Interviewer: What is the target?

Designer: ThiS from Alphaproteobacteria, a small sulfur carrier protein. The binder is a nanobody of 119 residues.

Interviewer: These are the sequences.

Target: MIIYLNGEERQVPAGTSLPELIGQLELDPRGVAVERNREIVMKSHWDQTILAEGDQLELVQFVGGG

Starting binder: QVKLQESGGGLVQPGGSLRLSCASSVPLSNLLIMGWYRQAPGKQRELVAGITVYGDTGYADSVKGRFTISRDDAKNTVFLQMNSLTTEDTAVYYCNAKGPGPHGTEEYWGQGTQVTVSS

Predicted structure:
Amino acid sequence: MIIYLNGEERQVPAGTSLPELIGQLELDPRGVAVERNREIVMKSHWDQTILAEGDQLELVQFVGGG
Amino acid sequence: QVKLQESGGGLVQPGGSLRLSCASSVPLSNLLIMGWYRQAPGKQRELVAGITVYGDTGYADSVKGRFTISRDDAKNTVFLQMNSLTTEDTAVYYCNAKGPGPHGTEEYWGQGTQVTVSS
Repeated sequence: MIIYLNGEERQVPAGTSLPELIGQLELDPRGVAVERNREIVMKSHWDQTILAEGDQLELVQFVGGG
Repeated sequence: QVKLQESGGGLVQPGGSLRLSCASSVPLSNLLIMGWYRQAPGKQRELVAGITVYGDTGYADSVKGRFTISRDDAKNTVFLQMNSLTTEDTAVYYCNAKGPGPHGTEEYWGQGTQVTVSS
């Protein structure tokens, strides 16, 4: 299925959860904040968040080091 | 539009402390990440510390153990406590926020506050 991650089209398996996507991107979840379809996804809800076709995701993290 | 207002900068001797504040025109719960950046003369702007909407924090290696970022949601304010300052910490410090906007995630900057560490 197709999602939009930070404005770019990305194909992921149907039924992909938000934590699975973060893991595929090899991101440290401790520094990541997520918006799905223009709403902030609370970290306590990440495990319950199953991505859907056409989801618009913004994943934001710290940019460490100069 | 999110507006950020910094305060707390100034002149301090080496070894001293300062506390910077960044007041937000919107609740902090509306912002994905807030943080502090700094730019010294002749250098590029660099991340100092960040804090997520969830409360997770991160620091540049050069400030770990000396600086602490925190947030007070009731006051819509993020703080940077700066201890054990050295002349290498002299810079303009900018508050930054990343949050939802009409065209996806948008980045917001304060005007900057000067921190000068000098004997």

Where does the nanobody sit?

Designer: Across the target strands bearing Ala33, Glu35 and Val60, reaching the loop around Ile40, the helix with Lys43 and Trp46, and the tail at Phe62. All three binding loops, CDR1 to CDR3, take part. Numbering is sequential along each chain, with no antibody scheme. Every structure and outcome here is computed, and none is measured.

Interviewer: Each variant changes the incumbent, the best binder so far. Is my colleague's guess true, that p.Leu32Gly with p.Tyr54Lys binds more poorly than the start?

Designer: Yes, it is predicted to bind far more poorly. In CDR1, Leu32 lies against the target's Ala33, Glu35, Ile40 and Val60. In CDR2, Tyr54 nestles among the target's Ala33, Met42, Lys43 and Trp46, hydrogen bonding to Trp46 and the backbone of Val34 and Val41. The variant has no reliable pose. Glycine removes a side chain and lysine puts charge where a ring sat, so either could be responsible.

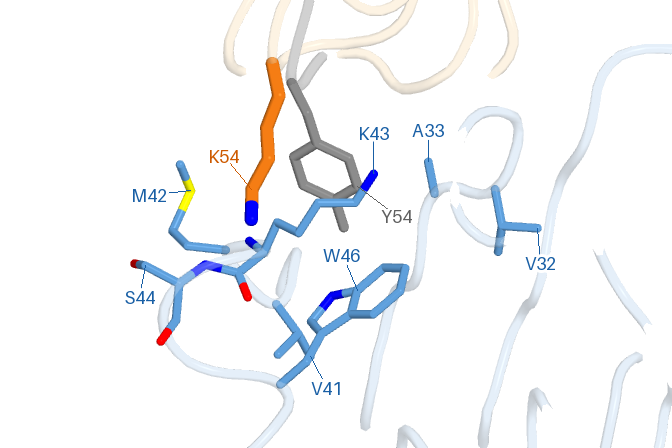
The p.Tyr54Lys swap overlaid on the earlier pose near target Val41, Lys43 and Trp46, with the old side chain gray, the new one orange and target residues blue. The close-ups each come from a single predicted structure, whose polar contacts are dashed; the description keeps to bonds found in a majority of the models.

Interviewer: Pick a word for binding with p.Tyr54Phe alone: stronger or weaker?

Designer: Weaker, by prediction, and the pose becomes uncertain. Phenylalanine keeps the ring and lacks only the hydroxyl. I infer that the hydroxyl's hydrogen bonds help anchor CDR2.

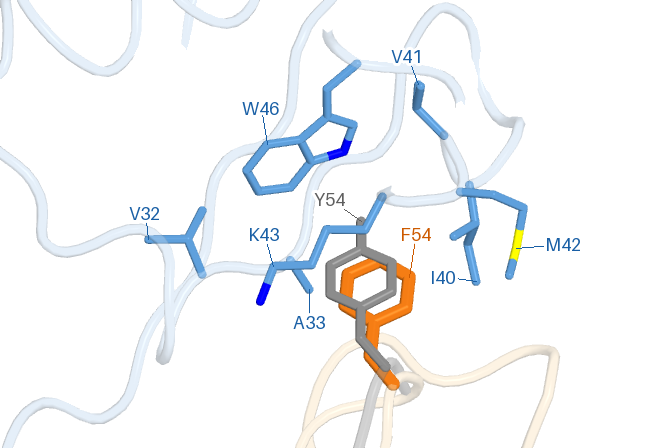
The p.Tyr54Phe swap near target Ala33, Val41 and Trp46.

Interviewer: Would p.Asp56Ile with p.Pro100Ala outcompete the incumbent?

Designer: No, it is expected to lose. Asp56 in CDR2 forms a salt bridge with target Lys43 and touches Arg30, while Pro100 in CDR3 rests on target Glu35. No dependable pose emerges. Isoleucine cannot pair with a charge, and alanine may loosen the loop, but I can't separate those effects.

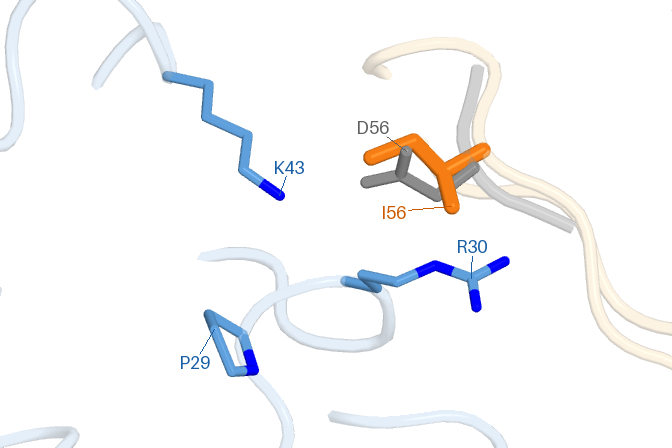
The p.Asp56Ile swap near target Pro29, Arg30 and Lys43.

Interviewer: Is p.Tyr54Met neutral for binding?

Designer: No, it is predicted to be very detrimental, leaving the placement unresolved. Methionine has neither the hydroxyl nor the flat ring. Since it fares worse than phenylalanine, the ring probably matters too.

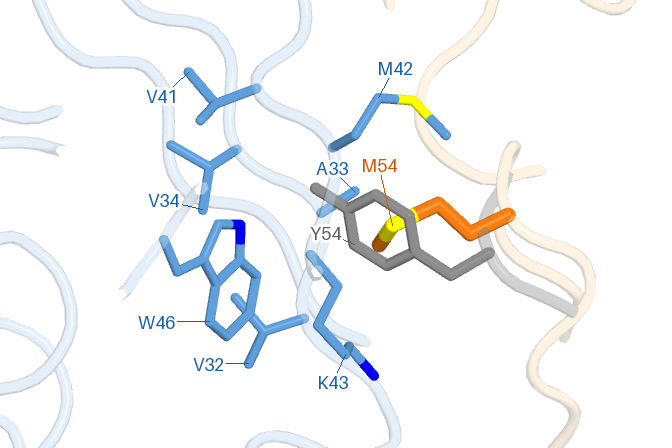
The p.Tyr54Met swap near target Val34, Val41 and Trp46.

Interviewer: Where does p.Ile33Val with p.Gly50Tyr land relative to the incumbent?

Designer: Far below it in predicted binding. Ile33 in CDR1 packs against target Val60, Gln61 and Phe62, and Gly50 in CDR2 just grazes Phe62. The variant finds no convincing pose. Valine may leave a gap, or tyrosine may crowd a spot that held no side chain.

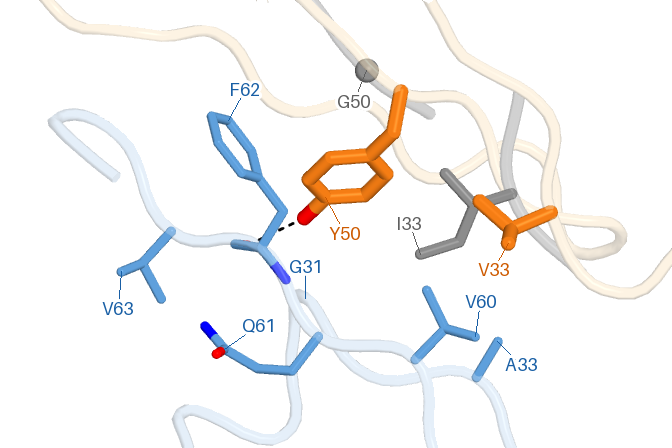
The p.Ile33Val and p.Gly50Tyr swaps near target Val60, Gln61 and Phe62.

Interviewer: How do p.Thr52Ser and p.Thr57Ser together affect the favourability of binding?

Designer: The computed favourability goes down. Both are in CDR2, where Thr52 contacts target Gly31 and Phe62, and Thr57 only brushes Phe62. Each swap removes a methyl group, which could cost packing or loop shape, but without a trustworthy pose that is conjecture.

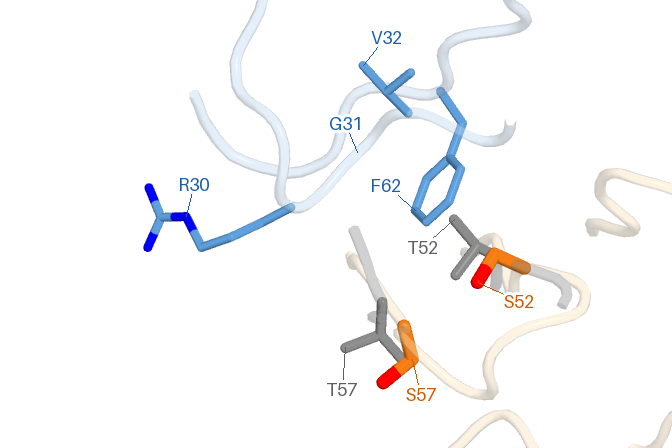
The p.Thr52Ser and p.Thr57Ser swaps near target Gly31 and Phe62.

Interviewer: My colleague thinks p.Gly101Ala binds more poorly than the incumbent. Do you agree?

Designer: No, predicted binding is comparable. The backbone of Gly101 in CDR3 hydrogen bonds to target Arg38, which alanine hardly reaches. Binder Thr105 also loses its bond to target Glu58, while binder Lys98 gains one to the target's Gln61 backbone. The changes may roughly cancel. The starting design remains the incumbent.

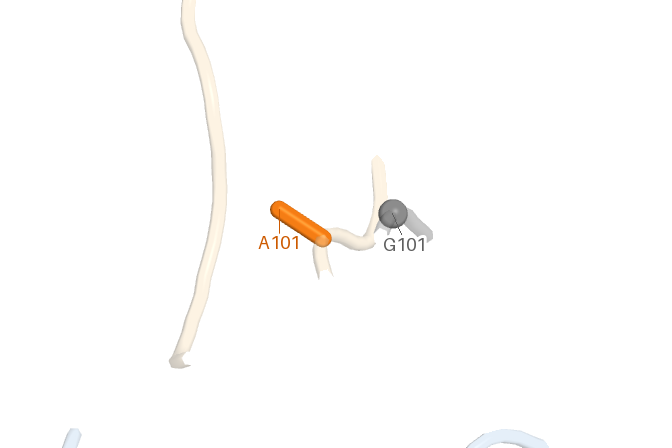
The p.Gly101Ala swap, with no target residue near enough to be drawn.

Interviewer: Stronger or weaker with p.Leu32Ser and p.Gly99Ala?

Designer: Stronger, as modelled. Ser32 gives up leucine's broad packing but hydrogen bonds to target Glu35, a natural partner for a hydroxyl. In CDR3, Gly99 has no steady contact and Ala99 only skims Glu35. Binder Pro100 now also packs against target Arg38 and Ile40, and binder Lys98 bonds to the Gln61 backbone. Binder Thr52 loses target Gly31, and Thr105 loses its bond to target Glu58. The loops seem to settle differently, though this variant can't divide the credit. Both swaps enter the incumbent.

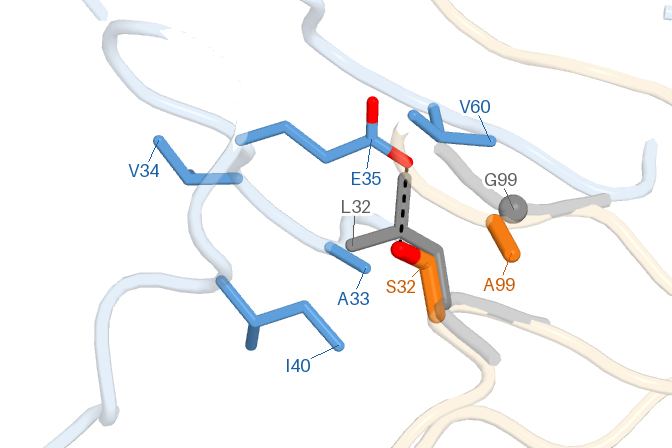
The p.Leu32Ser and p.Gly99Ala swaps near target Glu35, Ile40 and Val60.

Interviewer: Would p.Gly58Glu outcompete that new incumbent?

Designer: Yes, the prediction is that it would. Glycine at this CDR2 position scarcely meets target Phe62, whereas glutamate packs against it. No salt bridge appears, so the gain plausibly comes from the side chain's carbon atoms covering the ring. The swap is kept.

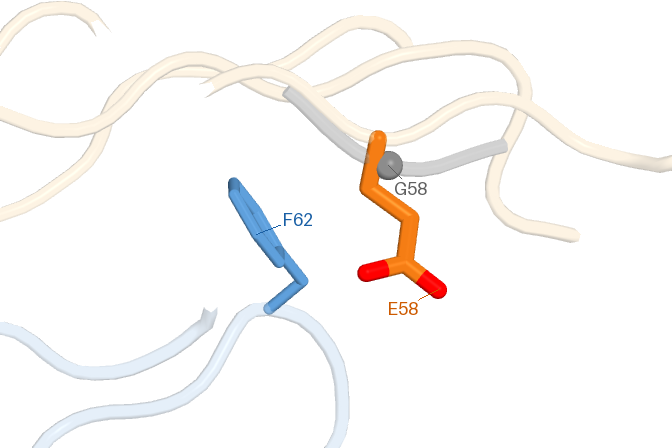
The p.Gly58Glu swap beside target Phe62.

Interviewer: Is p.Thr52Ala with p.Asp56Gln a neutral change?

Designer: No, predicted binding suffers badly, and no clear pose remains. Alanine offers target Phe62 less surface than Thr52 does. Glutamine is polar but uncharged, so it cannot reproduce Asp56's salt bridge to target Lys43. Either loss could matter.

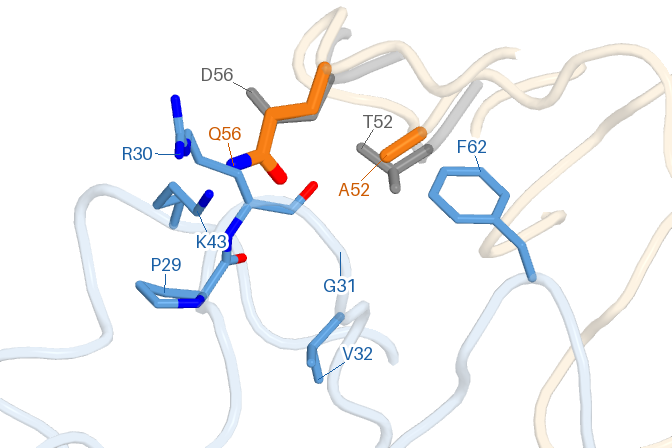
The p.Thr52Ala and p.Asp56Gln swaps overlaid on the earlier pose near target Arg30, Lys43 and Phe62.

Interviewer: Where does p.Lys98Tyr land?

Designer: Far below the incumbent in the predictions. Lys98, at the start of CDR3, lies along target Val60 and hydrogen bonds to the backbone of Gln61 and Phe62. A slender chain ending in an amine suits backbone carbonyls. A rigid, bulky tyrosine probably cannot do the same job, and the variant has no settled pose.

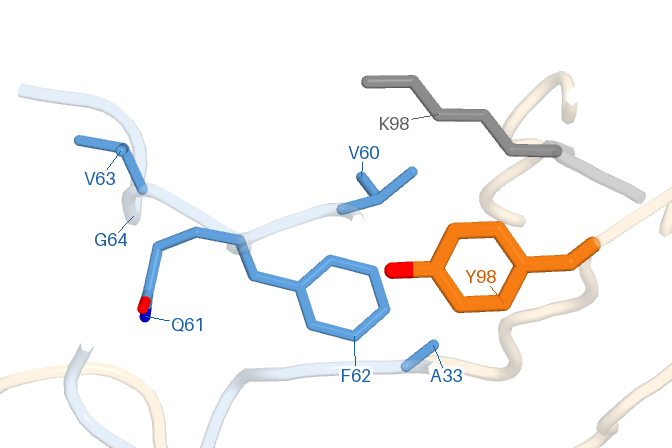
The p.Lys98Tyr swap near target Val60, Gln61 and Phe62.

Interviewer: What do p.Ile51Leu and p.Asp56Gly do to the favourability of binding?

Designer: It falls steeply in the calculation, with the pose again in doubt. Ile51 in CDR2 has only marginal contact with target Phe62, while glycine removes Asp56's pairing with target Lys43. Every replacement of Asp56 so far fares worse, which suggests the charge matters, though each comes with a second swap.

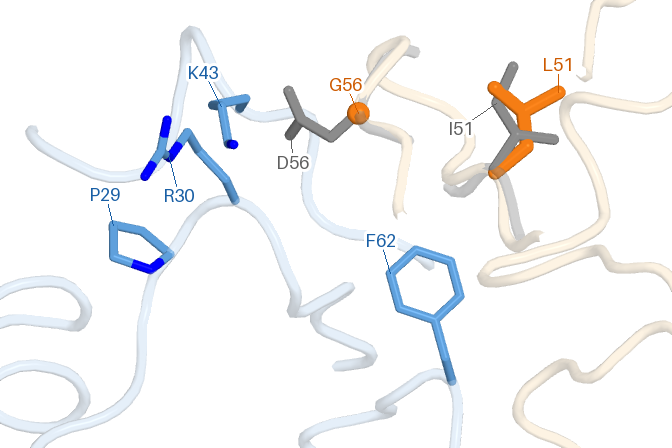
The p.Ile51Leu and p.Asp56Gly swaps overlaid on the earlier pose near target Arg30, Lys43 and Phe62.

Interviewer: Does p.Gly104Arg with p.Glu107Gln bind more poorly, as my colleague supposes?

Designer: No, it is predicted to bind more strongly. Both are in CDR3. Gly104 hardly touches target Glu58, but arginine forms a salt bridge with it, packs against target Asn6 and Gly7, and hydrogen bonds to the Asn6 backbone. Glu107 has no lasting contact, whereas glutamine bonds to the backbone of the target's last residue, Gly66. Both extend the interface, so either may help, and both are carried forward.

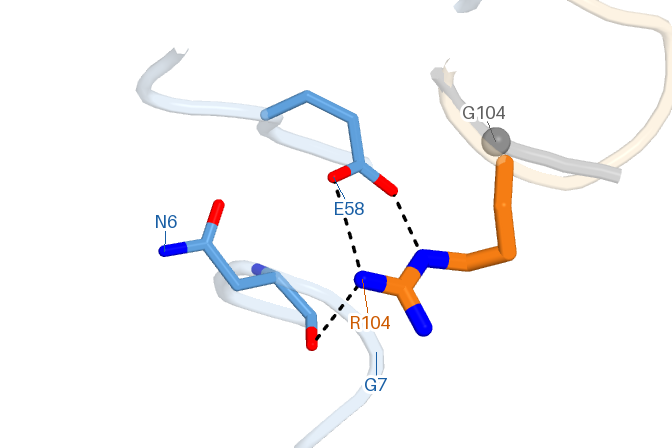
The p.Gly104Arg swap near target Asn6, Gly7 and Glu58.

Interviewer: Stronger or weaker with p.Tyr54Ile and p.Arg104Tyr?

Designer: Much weaker, by prediction, with no credible pose. Isoleucine lacks the ring and hydroxyl that Tyr54 brings to target Val41 and Trp46, and tyrosine cannot replace Arg104's salt bridge to target Glu58. Given the earlier swaps, losing Tyr54 could be enough, so we learn little about position 104.

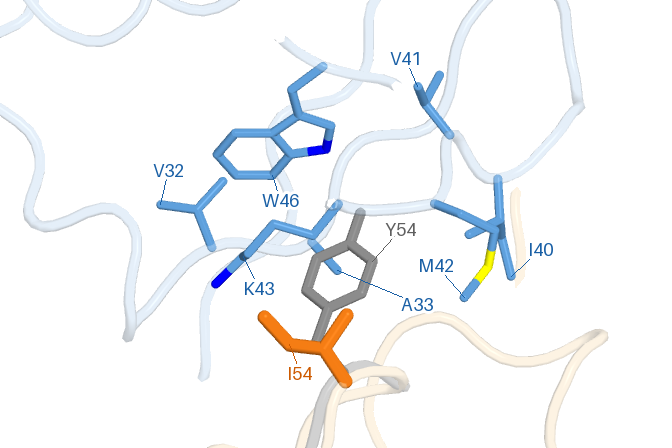
The p.Tyr54Ile swap overlaid on the earlier pose near target Ala33, Val41 and Trp46.

Interviewer: Would p.Pro100Phe outcompete the incumbent?

Designer: No, it is expected to lose heavily. Pro100 fits against target Glu35, Arg38 and Ile40, and the variant cannot be placed with any certainty. Phenylalanine may be too large there, and it also gives up proline's constraint on the loop.

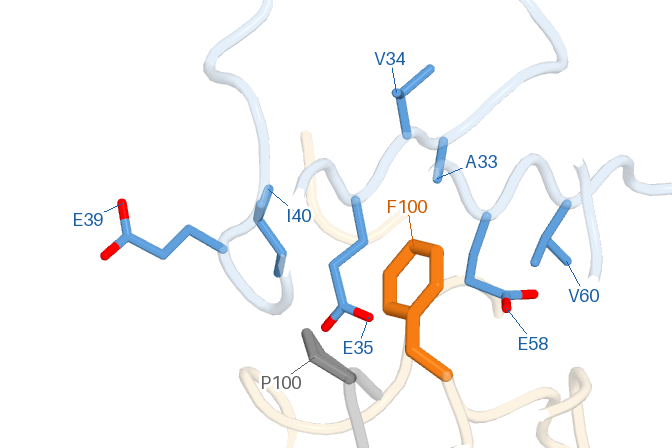
The p.Pro100Phe swap near target Glu35, Ile40 and Val60.

Interviewer: Is p.Ser32Leu neutral?

Designer: No, it is modelled as detrimental. The restored leucine packs against target Ala33, Val34, Glu35 and Ile40, but serine's hydrogen bond to Glu35 goes. Binder Arg104 also loses its contacts with target Asn6 and Gly7. This single swap shows that serine is favored in this setting, perhaps because it satisfies Glu35 and leaves CDR3 room to settle. Ser32 stays.

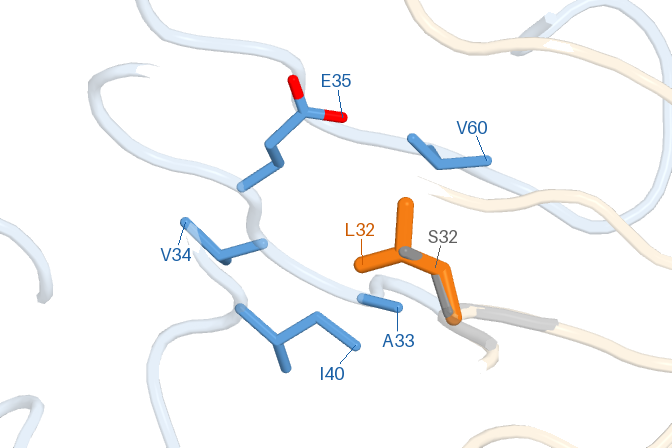
The p.Ser32Leu swap near target Ala33, Glu35 and Ile40.

Interviewer: Which design comes out best overall?

Designer: The one carrying p.Leu32Ser, p.Gly58Glu, p.Gly99Ala, p.Gly104Arg and p.Glu107Gln. Its predicted binding is far better than the start's, and its interface is modelled with confidence.

Final binder: QVKLQESGGGLVQPGGSLRLSCASSVPLSNLSIMGWYRQAPGKQRELVAGITVYGDTEYADSVKGRFTISRDDAKNTVFLQMNSLTTEDTAVYYCNAKAPGPHRTEQYWGQGTQVTVSS

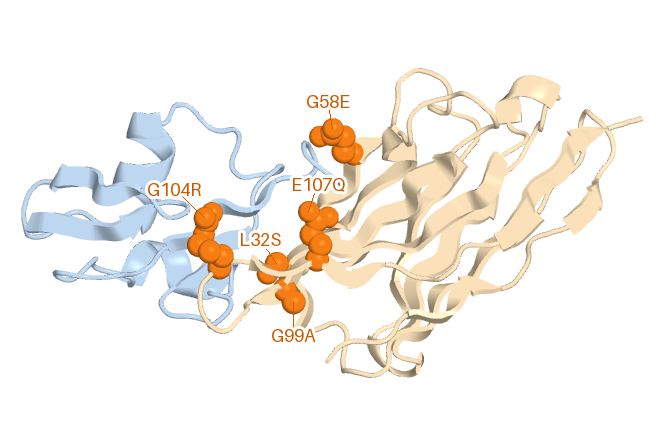
The whole final complex, with the target pale blue, the binder pale orange and side chains that differ from the start as orange spheres.

Interviewer: So what does this target want from a binder?

Designer: The predictions favor tyrosine at binder position 54, with both ring and hydroxyl, beside target Val41 and Trp46. They favor lysine at 98 along the target's Gln61 and Phe62 backbone, compact proline at 100 by target Ile40, and serine at 32 for target Glu35. At 58, glutamate covers target Phe62 better than glycine does.

With less certainty, because the swaps come in pairs, they favor binder Asp56 opposite target Lys43, Arg104 opposite target Glu58, Gln107 at the target's tail, and Ile33 and Thr52 against target Phe62.

They count against replacing Tyr54, putting aromatic rings at 98 or 100, and probably removing the charge at 56. The improved variants all add a side chain where the binder had glycine, but tyrosine at 50 is part of a large predicted loss, so bulk alone is no guide.